The nanobody covered a surface of the NusG-like N-terminal domain-containing protein from Roseburia intestinalis where the hydrophobic end of a helix and the following loop lay beside a strand bearing a glutamate. All structures and outcomes were computed, so every statement about binding is a prediction drawn from a modeled interface.

Target sequence: MEQSLVWYPVQSNEERAYIVKNKWQLKKFNRIFGCEAFIYPALYVNFFGEFTPVDIKSISSYEKLGYKIIKL

Starting nanobody: QVQLVESGGGLVQPGGSLRLSCAASGSIVSEKNMGWYRQAPGKQRELVAHIIITGLTGYADSVKGRFTISRDNAKNTVYLQMNSLKPEDTAVYYCNEFRYVWRDGRFRPEPNEDSWGQGTQVTVSS

Modelled complex:
């Protein structure tokens, strides 16, 4: 908690969200980011230097907010 | 044992430029998420720029458009090009690897606490 509070929000259109629909995409996500994610299906929203898994149905909402949606 | 050696700091006037280097041994920078952090006197260390394994970069709002992180895999070195420097950029700058850890409903970047170097001082004064 404490360290992540120092990293203020990135207010750019370069924020990204990653579609993880199955275990193979999850393995790819984990390999790319050095992460131990375990939730799928989910949209992994990169925000404030962190990844938050959210409902995959939220893709259009994040596109409208300016996130780049990445298919693994 | 990971060792990170920062260099390239110095005294510079506002509007000036510096290029910081982070030479790594005991790990391969192209296989890690790498970040540049800074710590001003009396303040907590803060992440200012990062580069992930795939080469995608990110920046704190306070440095966006002015700082550029990059790496040279052949030299196992990470760089921070700092342009348009301001007095508020005065700090000791450190590089470190980080990984994502599940905490509080999200995956948060955590630096390797065992690999901090001595840092390199950047002083921007009028």
């Amino acid at each position: 908690m404490e360290q992540s509070l120092v990293w203020y929000p990135v207010q750019s259109n370069e924020e990204r969200a990653y579609i993880v629909k199955n275990k193979w995409q999850l393995k790819k996500f984990n390999r790319i980011f050095g992460c131990e994610a375990f939730i799928y299906p989910a949209l992994y929203v990169n925000f404030f230097g962190e990844f938050t898994p959210v409902d995959i149905k939220s893709i259009s909402s994040y596109e409208k907010l300016g996130y780049k949606i990445i298919k693994l | 044992q990971v060792q990170l050696v920062e260099s390239g700091g110095g005294l510079v006037q506002p509007g000036g430029s510096l290029r910081l280097s982070c030479a790594a041994s005991g790990s391969i920078v192209s296989e890690k998420n790498m970040g540049w952090y800074r710590q001003a006197p009396g303040k907590q260390r803060e992440l200012v720029a990062h580069i992930i394994i795939t080469g995608l970069t990110g920046y704190a709002d306070s440095v966006k458009g002015r700082f550029t992180i990059s790496r040279d895999n052949a030299k196992n070195t990470v760089y921070l090009q700092m342009n348009s420097l301001k007095p508020e950029d005065t700090a000791v700058y450190y590089c470190n690897e980080f990984r994502y850890v599940w905490r509080d409903g999200r995956f948060r970047p955590e630096p390797n606490e065992d690999s901090w170097g001595q840092g390199t001082q950047v002083t921007v004064s009028s």

Residues were numbered sequentially along each chain, not by an antibody scheme. At the start, the binder's CDR1 and CDR2 loops met target helix residues Ile32 and Phe33, while CDR3 spanned the loop from Cys35 to Ile39 and the strand from Glu50 to Pro53. Each candidate was built from, and compared with, the best design so far, termed the template.

## Candidate 1

The pair p.Arg103Glu and p.Arg108Tyr came out behind in the prediction. In CDR3, Arg108 had formed a salt bridge with target Glu50, whereas Arg103 had no stable partner. Losing that charge pairing was a plausible cause, but the candidate could not be placed reliably.

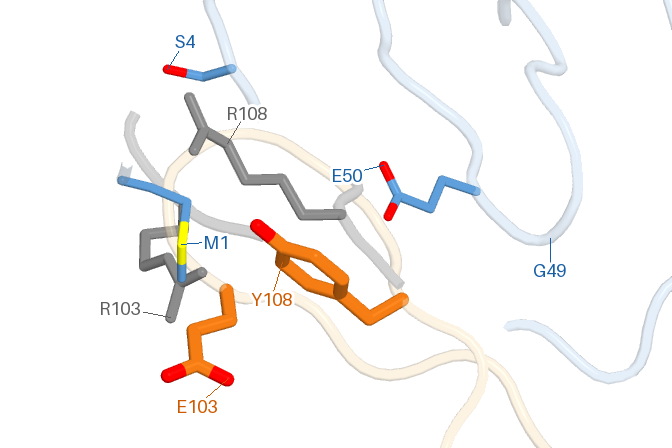
Mutations p.Arg108Tyr and p.Arg103Glu, with old side chains in gray, new ones in orange, and target residues including Gly49 and Glu50 in blue. These views use one predicted model apiece and draw its polar contacts as dashes; some don't hold up in repeat predictions, and the text doesn't count them.

## Candidate 2

With p.Tyr100Asp and p.Arg103Val, computed binding went down sharply. Binder Tyr100 had rested against target Phe33, Cys35 and Phe51, a nonpolar patch where a short, charged aspartate would probably be costly to bury. No dependable pose emerged.

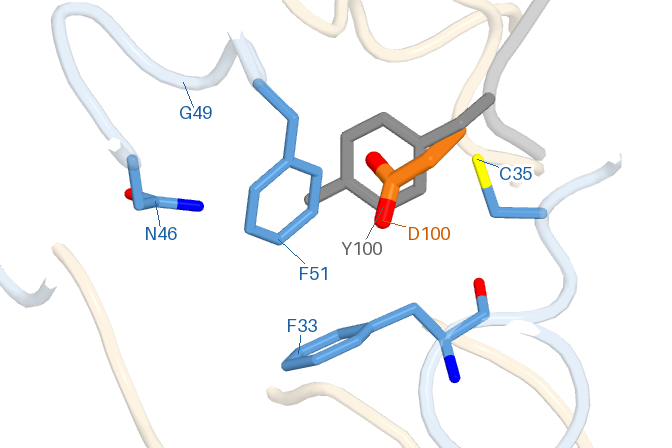
Mutation p.Tyr100Asp, overlaid on the template pose, with target Phe33, Cys35 and Phe51.

## Candidate 3

Together, p.Leu56Ser and p.Arg103Ser were predicted to be tolerated, and the template was retained. The pose shifted, and CDR2 position 56 lost its packing against target Arg16, suggesting that this contact contributed little. Binder position 103 still lacked a lasting partner.

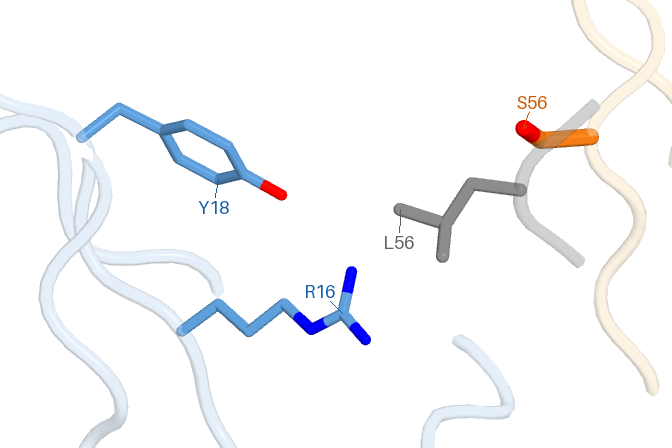
Mutation p.Leu56Ser with target Arg16 and Tyr18.

## Candidate 4

Mutations p.Tyr59Lys and p.Arg108Lys left computed binding about level and were not kept. In CDR2, Tyr59 had grazed target Trp7 and Val10; in a shifted pose, Lys59 made a backbone-to-backbone hydrogen bond with target Tyr8. Binder Lys108 lay against target Glu50 without the salt bridge, so either the bridge was dispensable or the new bond compensated.

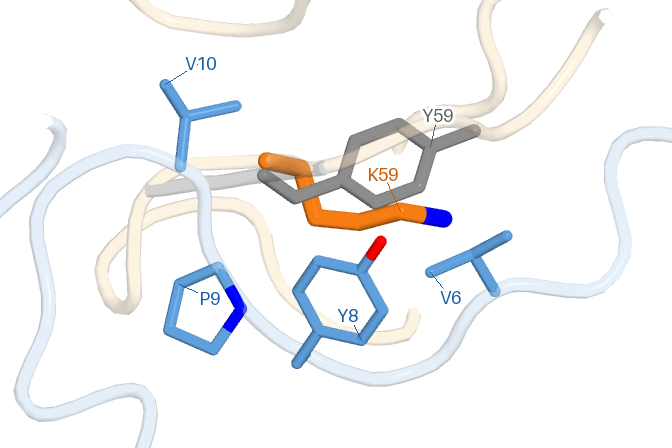
Mutation p.Tyr59Lys with target Tyr8 and Val10, the old binder overlaid on the new pose.

## Candidate 5

The calculation was indifferent to p.Pro111Leu, which was set aside. The CDR3 proline had made no persistent contact, and leucine only brushed target Glu2. As the binder moved, its Pro109 exchanged contact with target Gly49 for Trp7.

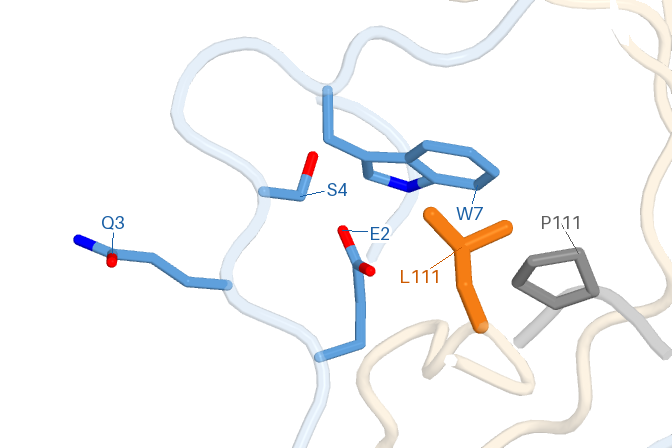
Mutation p.Pro111Leu with target Glu2 and Trp7.

## Candidate 6

Combining p.Tyr100Ser with p.Phe107Met was predicted to be severely damaging. Binder Phe107 had nestled among target Cys35, Ala37, Phe38, Tyr44, Phe51 and Pro53, its backbone hydrogen-bonded to that of Phe51. Removing both aromatic rings probably hollowed out the hydrophobic core of the interface, although no trustworthy pose was obtained.

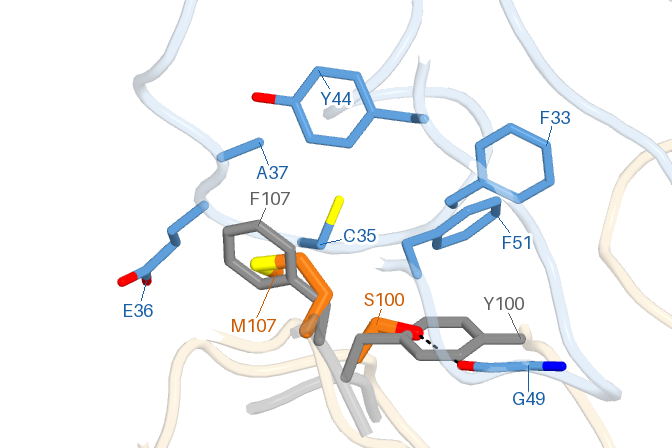
Mutations p.Phe107Met and p.Tyr100Ser with target Phe33, Cys35, Tyr44 and Phe51.

## Candidate 7

With p.Pro109Leu, computed binding went up substantially, and this candidate became the template. Leucine kept the packing against target Gly49 and Glu50 and added a hydrogen bond from its backbone to Glu50. Proline lacks an amide hydrogen, so the gain plausibly came from supplying a donor beside the target strand. As the pose adjusted, binder Tyr100 gained a hydrogen bond to the target Gly49 backbone, and binder Leu56 left target Arg16.

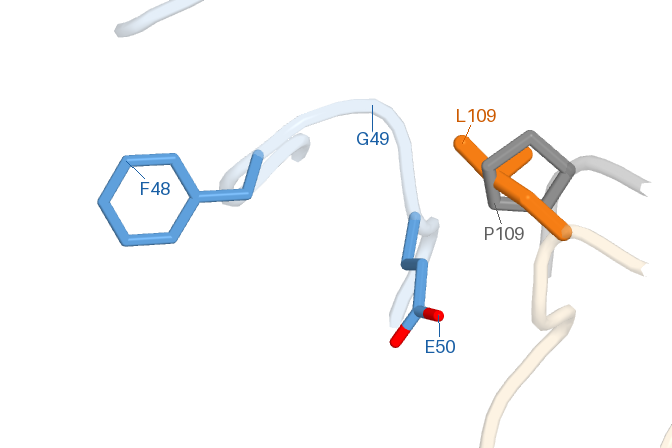
Mutation p.Pro109Leu with target Phe48, Gly49 and Glu50.

## Candidate 8

Mutation p.Arg108Phe was strongly disfavored by the calculation. Arginine had both packed against target Glu50 and paired with its charge, whereas a phenyl ring offers a carboxylate neither a countercharge nor a conventional hydrogen bond. That mismatch was a likely cause, though the new pose was uncertain.

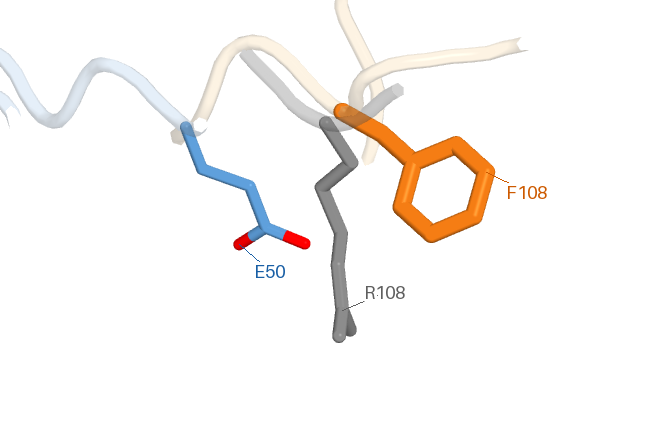
Mutation p.Arg108Phe with target Glu50.

## Candidate 9

On its own, p.Leu56Ser was expected to hurt binding. In this template, binder Leu56 lay against target Gln11 and Asn13, while serine, in a shifted pose, merely skimmed target Trp7. The contrast with candidate 3 suggested that leucine had become more useful with its new neighbors.

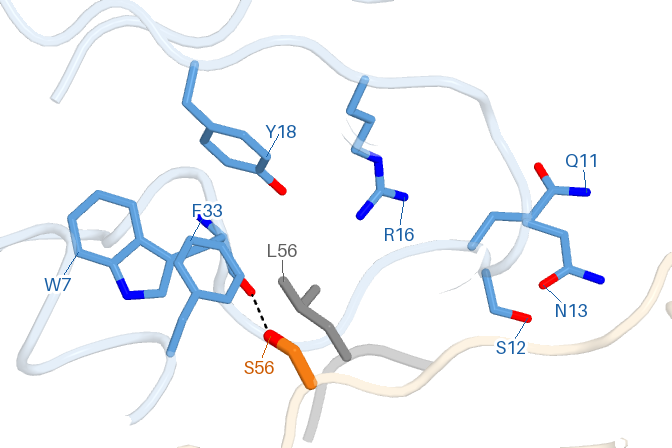
Mutation p.Leu56Ser with target Trp7, Gln11 and Asn13.

## Candidate 10

The pair p.Gly55Ser and p.Arg108His came out about even in the prediction and was not adopted. Neither residue at CDR2 position 55 engaged the target steadily. Binder His108 stayed against target Glu50 and replaced the salt bridge with a hydrogen bond, apparently an adequate substitute. Elsewhere, binder Phe107 and Leu109 lost packing against target Pro53 and Glu50, respectively.

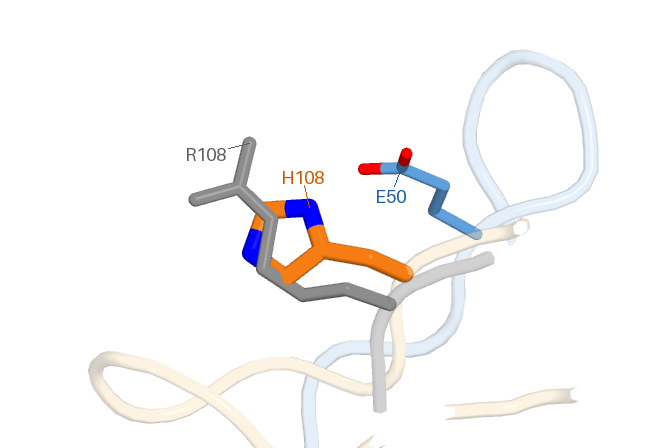
Mutation p.Arg108His with target Glu50.

## Candidate 11

Mutations p.Leu56Arg and p.Phe107Pro came out far behind in the prediction. No credible pose resulted. Proline could supply neither the aromatic bulk of binder Phe107 nor an amide hydrogen for pairing with target Phe51, and arginine may also have disturbed packing against target Gln11 and Asn13.

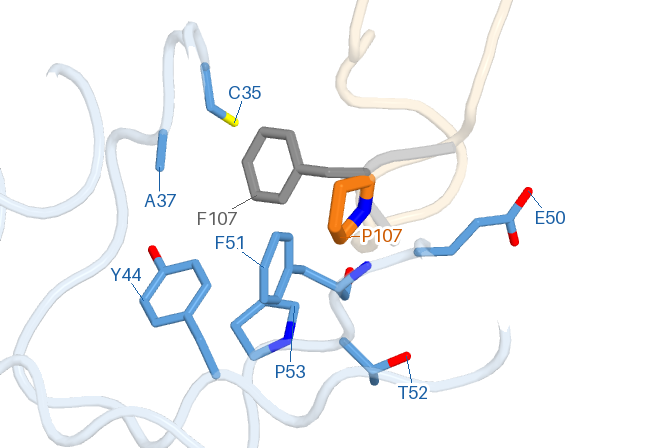
Mutation p.Phe107Pro, overlaid on the template pose, with target Cys35, Tyr44 and Phe51.

## Candidate 12

Introducing p.Tyr100Arg with p.Leu109Tyr was expected to hurt binding greatly. The candidate could not be positioned with confidence. Arginine would bring charge to the nonpolar patch around target Phe33, and tyrosine might crowd target Gly49 and Glu50, but the two effects were not separable.

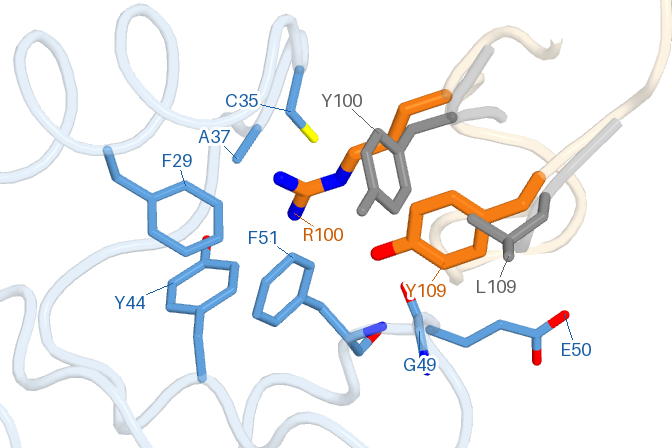
Mutations p.Tyr100Arg and p.Leu109Tyr, overlaid on the template pose, with target Cys35, Gly49, Glu50 and Phe51.

## Candidate 13

Together, p.Tyr59Leu and p.Leu109Ile were predicted to be advantageous, and both entered the template. Binder Tyr59 had only brushed target Glu14 and Phe48, whereas Leu59 hydrogen-bonded through its backbone to Glu14. Binder Ile109 preserved leucine's contacts with target Gly49 and Glu50. The new bond or isoleucine's preference for an extended backbone may have helped, but neither mutation was tested alone.

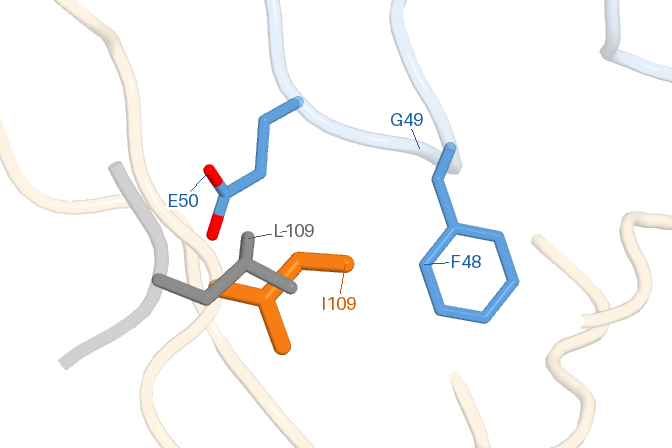
Mutation p.Leu109Ile with target Phe48, Gly49 and Glu50.

## Candidate 14

After p.Thr57Ser and p.Phe107Val, computed binding went down steeply. CDR2 position 57 kept its backbone bonds to target Gln11 and Asn13, while its packing moved from Val10 to Pro9. Binder Val107 also kept its backbone bond, but packed only against target Cys35 and Phe51, suggesting that valine underfilled the site. Binder Asn33 and Thr54 lost their contacts with the target helix, and gains by binder Leu56 and Trp102 evidently did not compensate.

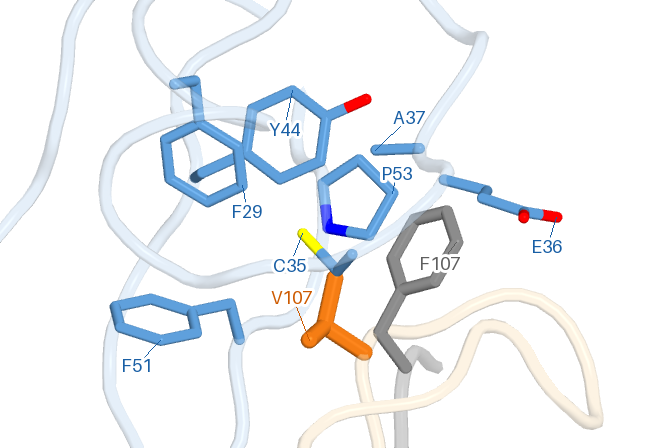
Mutation p.Phe107Val with target Cys35, Ala37, Tyr44, Phe51 and Pro53.

## Candidate 15

The reversion p.Ile109Pro was heavily disfavored by the calculation. Proline still lay against target Gly49 and Glu50, but the backbone hydrogen bond disappeared. The pose shifted, and binder Tyr100 lost its packing against target Phe33 and its bond to Gly49. This mirrored candidate 7 and supported a role for the backbone donor.

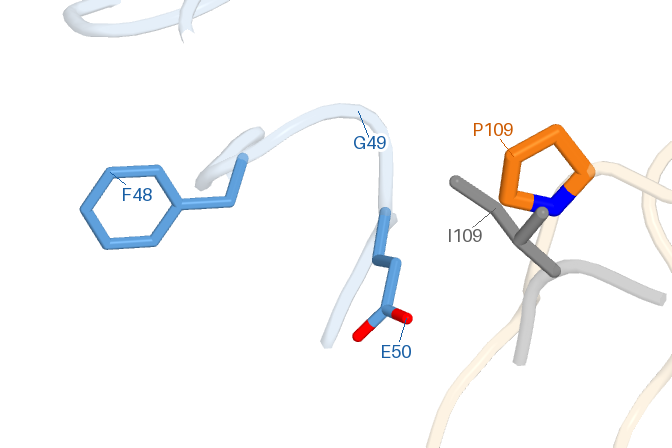
Mutation p.Ile109Pro with target Phe48, Gly49 and Glu50.

## Candidate 16

Mutation p.Arg106His was predicted to be neutral and was not carried forward. This CDR3 position gave up a salt bridge with target Glu50, stayed against target Thr52 and gained a hydrogen bond to it, apparently an even exchange.

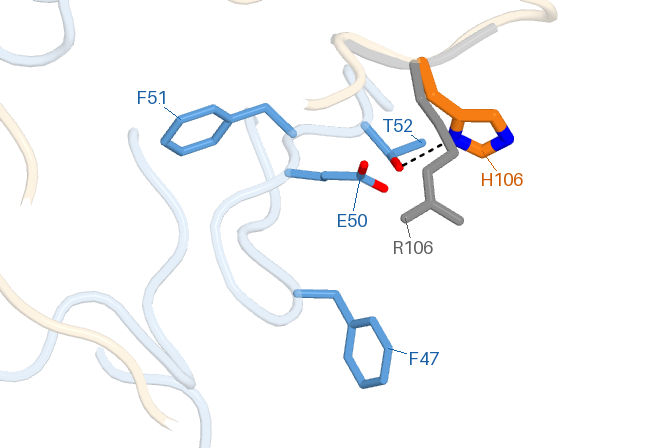
Mutation p.Arg106His with target Glu50 and Thr52.

## Final design and target preferences

Candidate 13 was the best overall, coming out far ahead of the starting nanobody in the prediction, with a confidently modeled interface. Its net changes were p.Tyr59Leu and p.Pro109Ile.

Final nanobody: QVQLVESGGGLVQPGGSLRLSCAASGSIVSEKNMGWYRQAPGKQRELVAHIIITGLTGLADSVKGRFTISRDNAKNTVYLQMNSLKPEDTAVYYCNEFRYVWRDGRFRIEPNEDSWGQGTQVTVSS

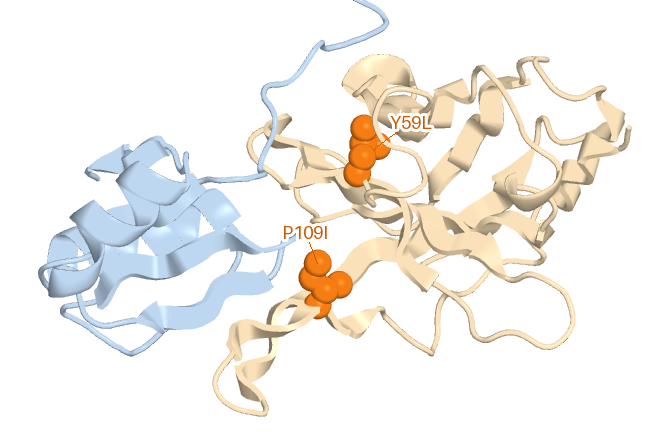
The final complex, with the target in pale blue, the binder in pale orange, and the side chains from p.Tyr59Leu and p.Pro109Ile as orange spheres.

The predictions favored a CDR3 that covered the target's hydrophobic surface with aromatic residues (Tyr100, Phe107 and the unvaried Trp102) and hydrogen-bonded through its backbone to target Glu50 and Phe51. They favored isoleucine or leucine at binder position 109, and at 108 a basic or protonatable partner for target Glu50: arginine, with lysine and histidine tolerated in double mutants. In CDR2, the favored arrangement set Ile52, Ile53 and Thr54 against the target helix, retained the bulk of Leu56, and bonded the backbones of Thr57 and Leu59 to the target loop from Gln11 to Glu14.

The calculations disfavored proline at binder position 109, phenylalanine at 108, and serine at 56 once leucine there met target Gln11 and Asn13. They also disfavored every candidate that placed tyrosine at 108 or replaced Tyr100 or Phe107, although each carried a second mutation. Binder positions 55, 103, 106 and 111 accepted some substitutions without predicted gain.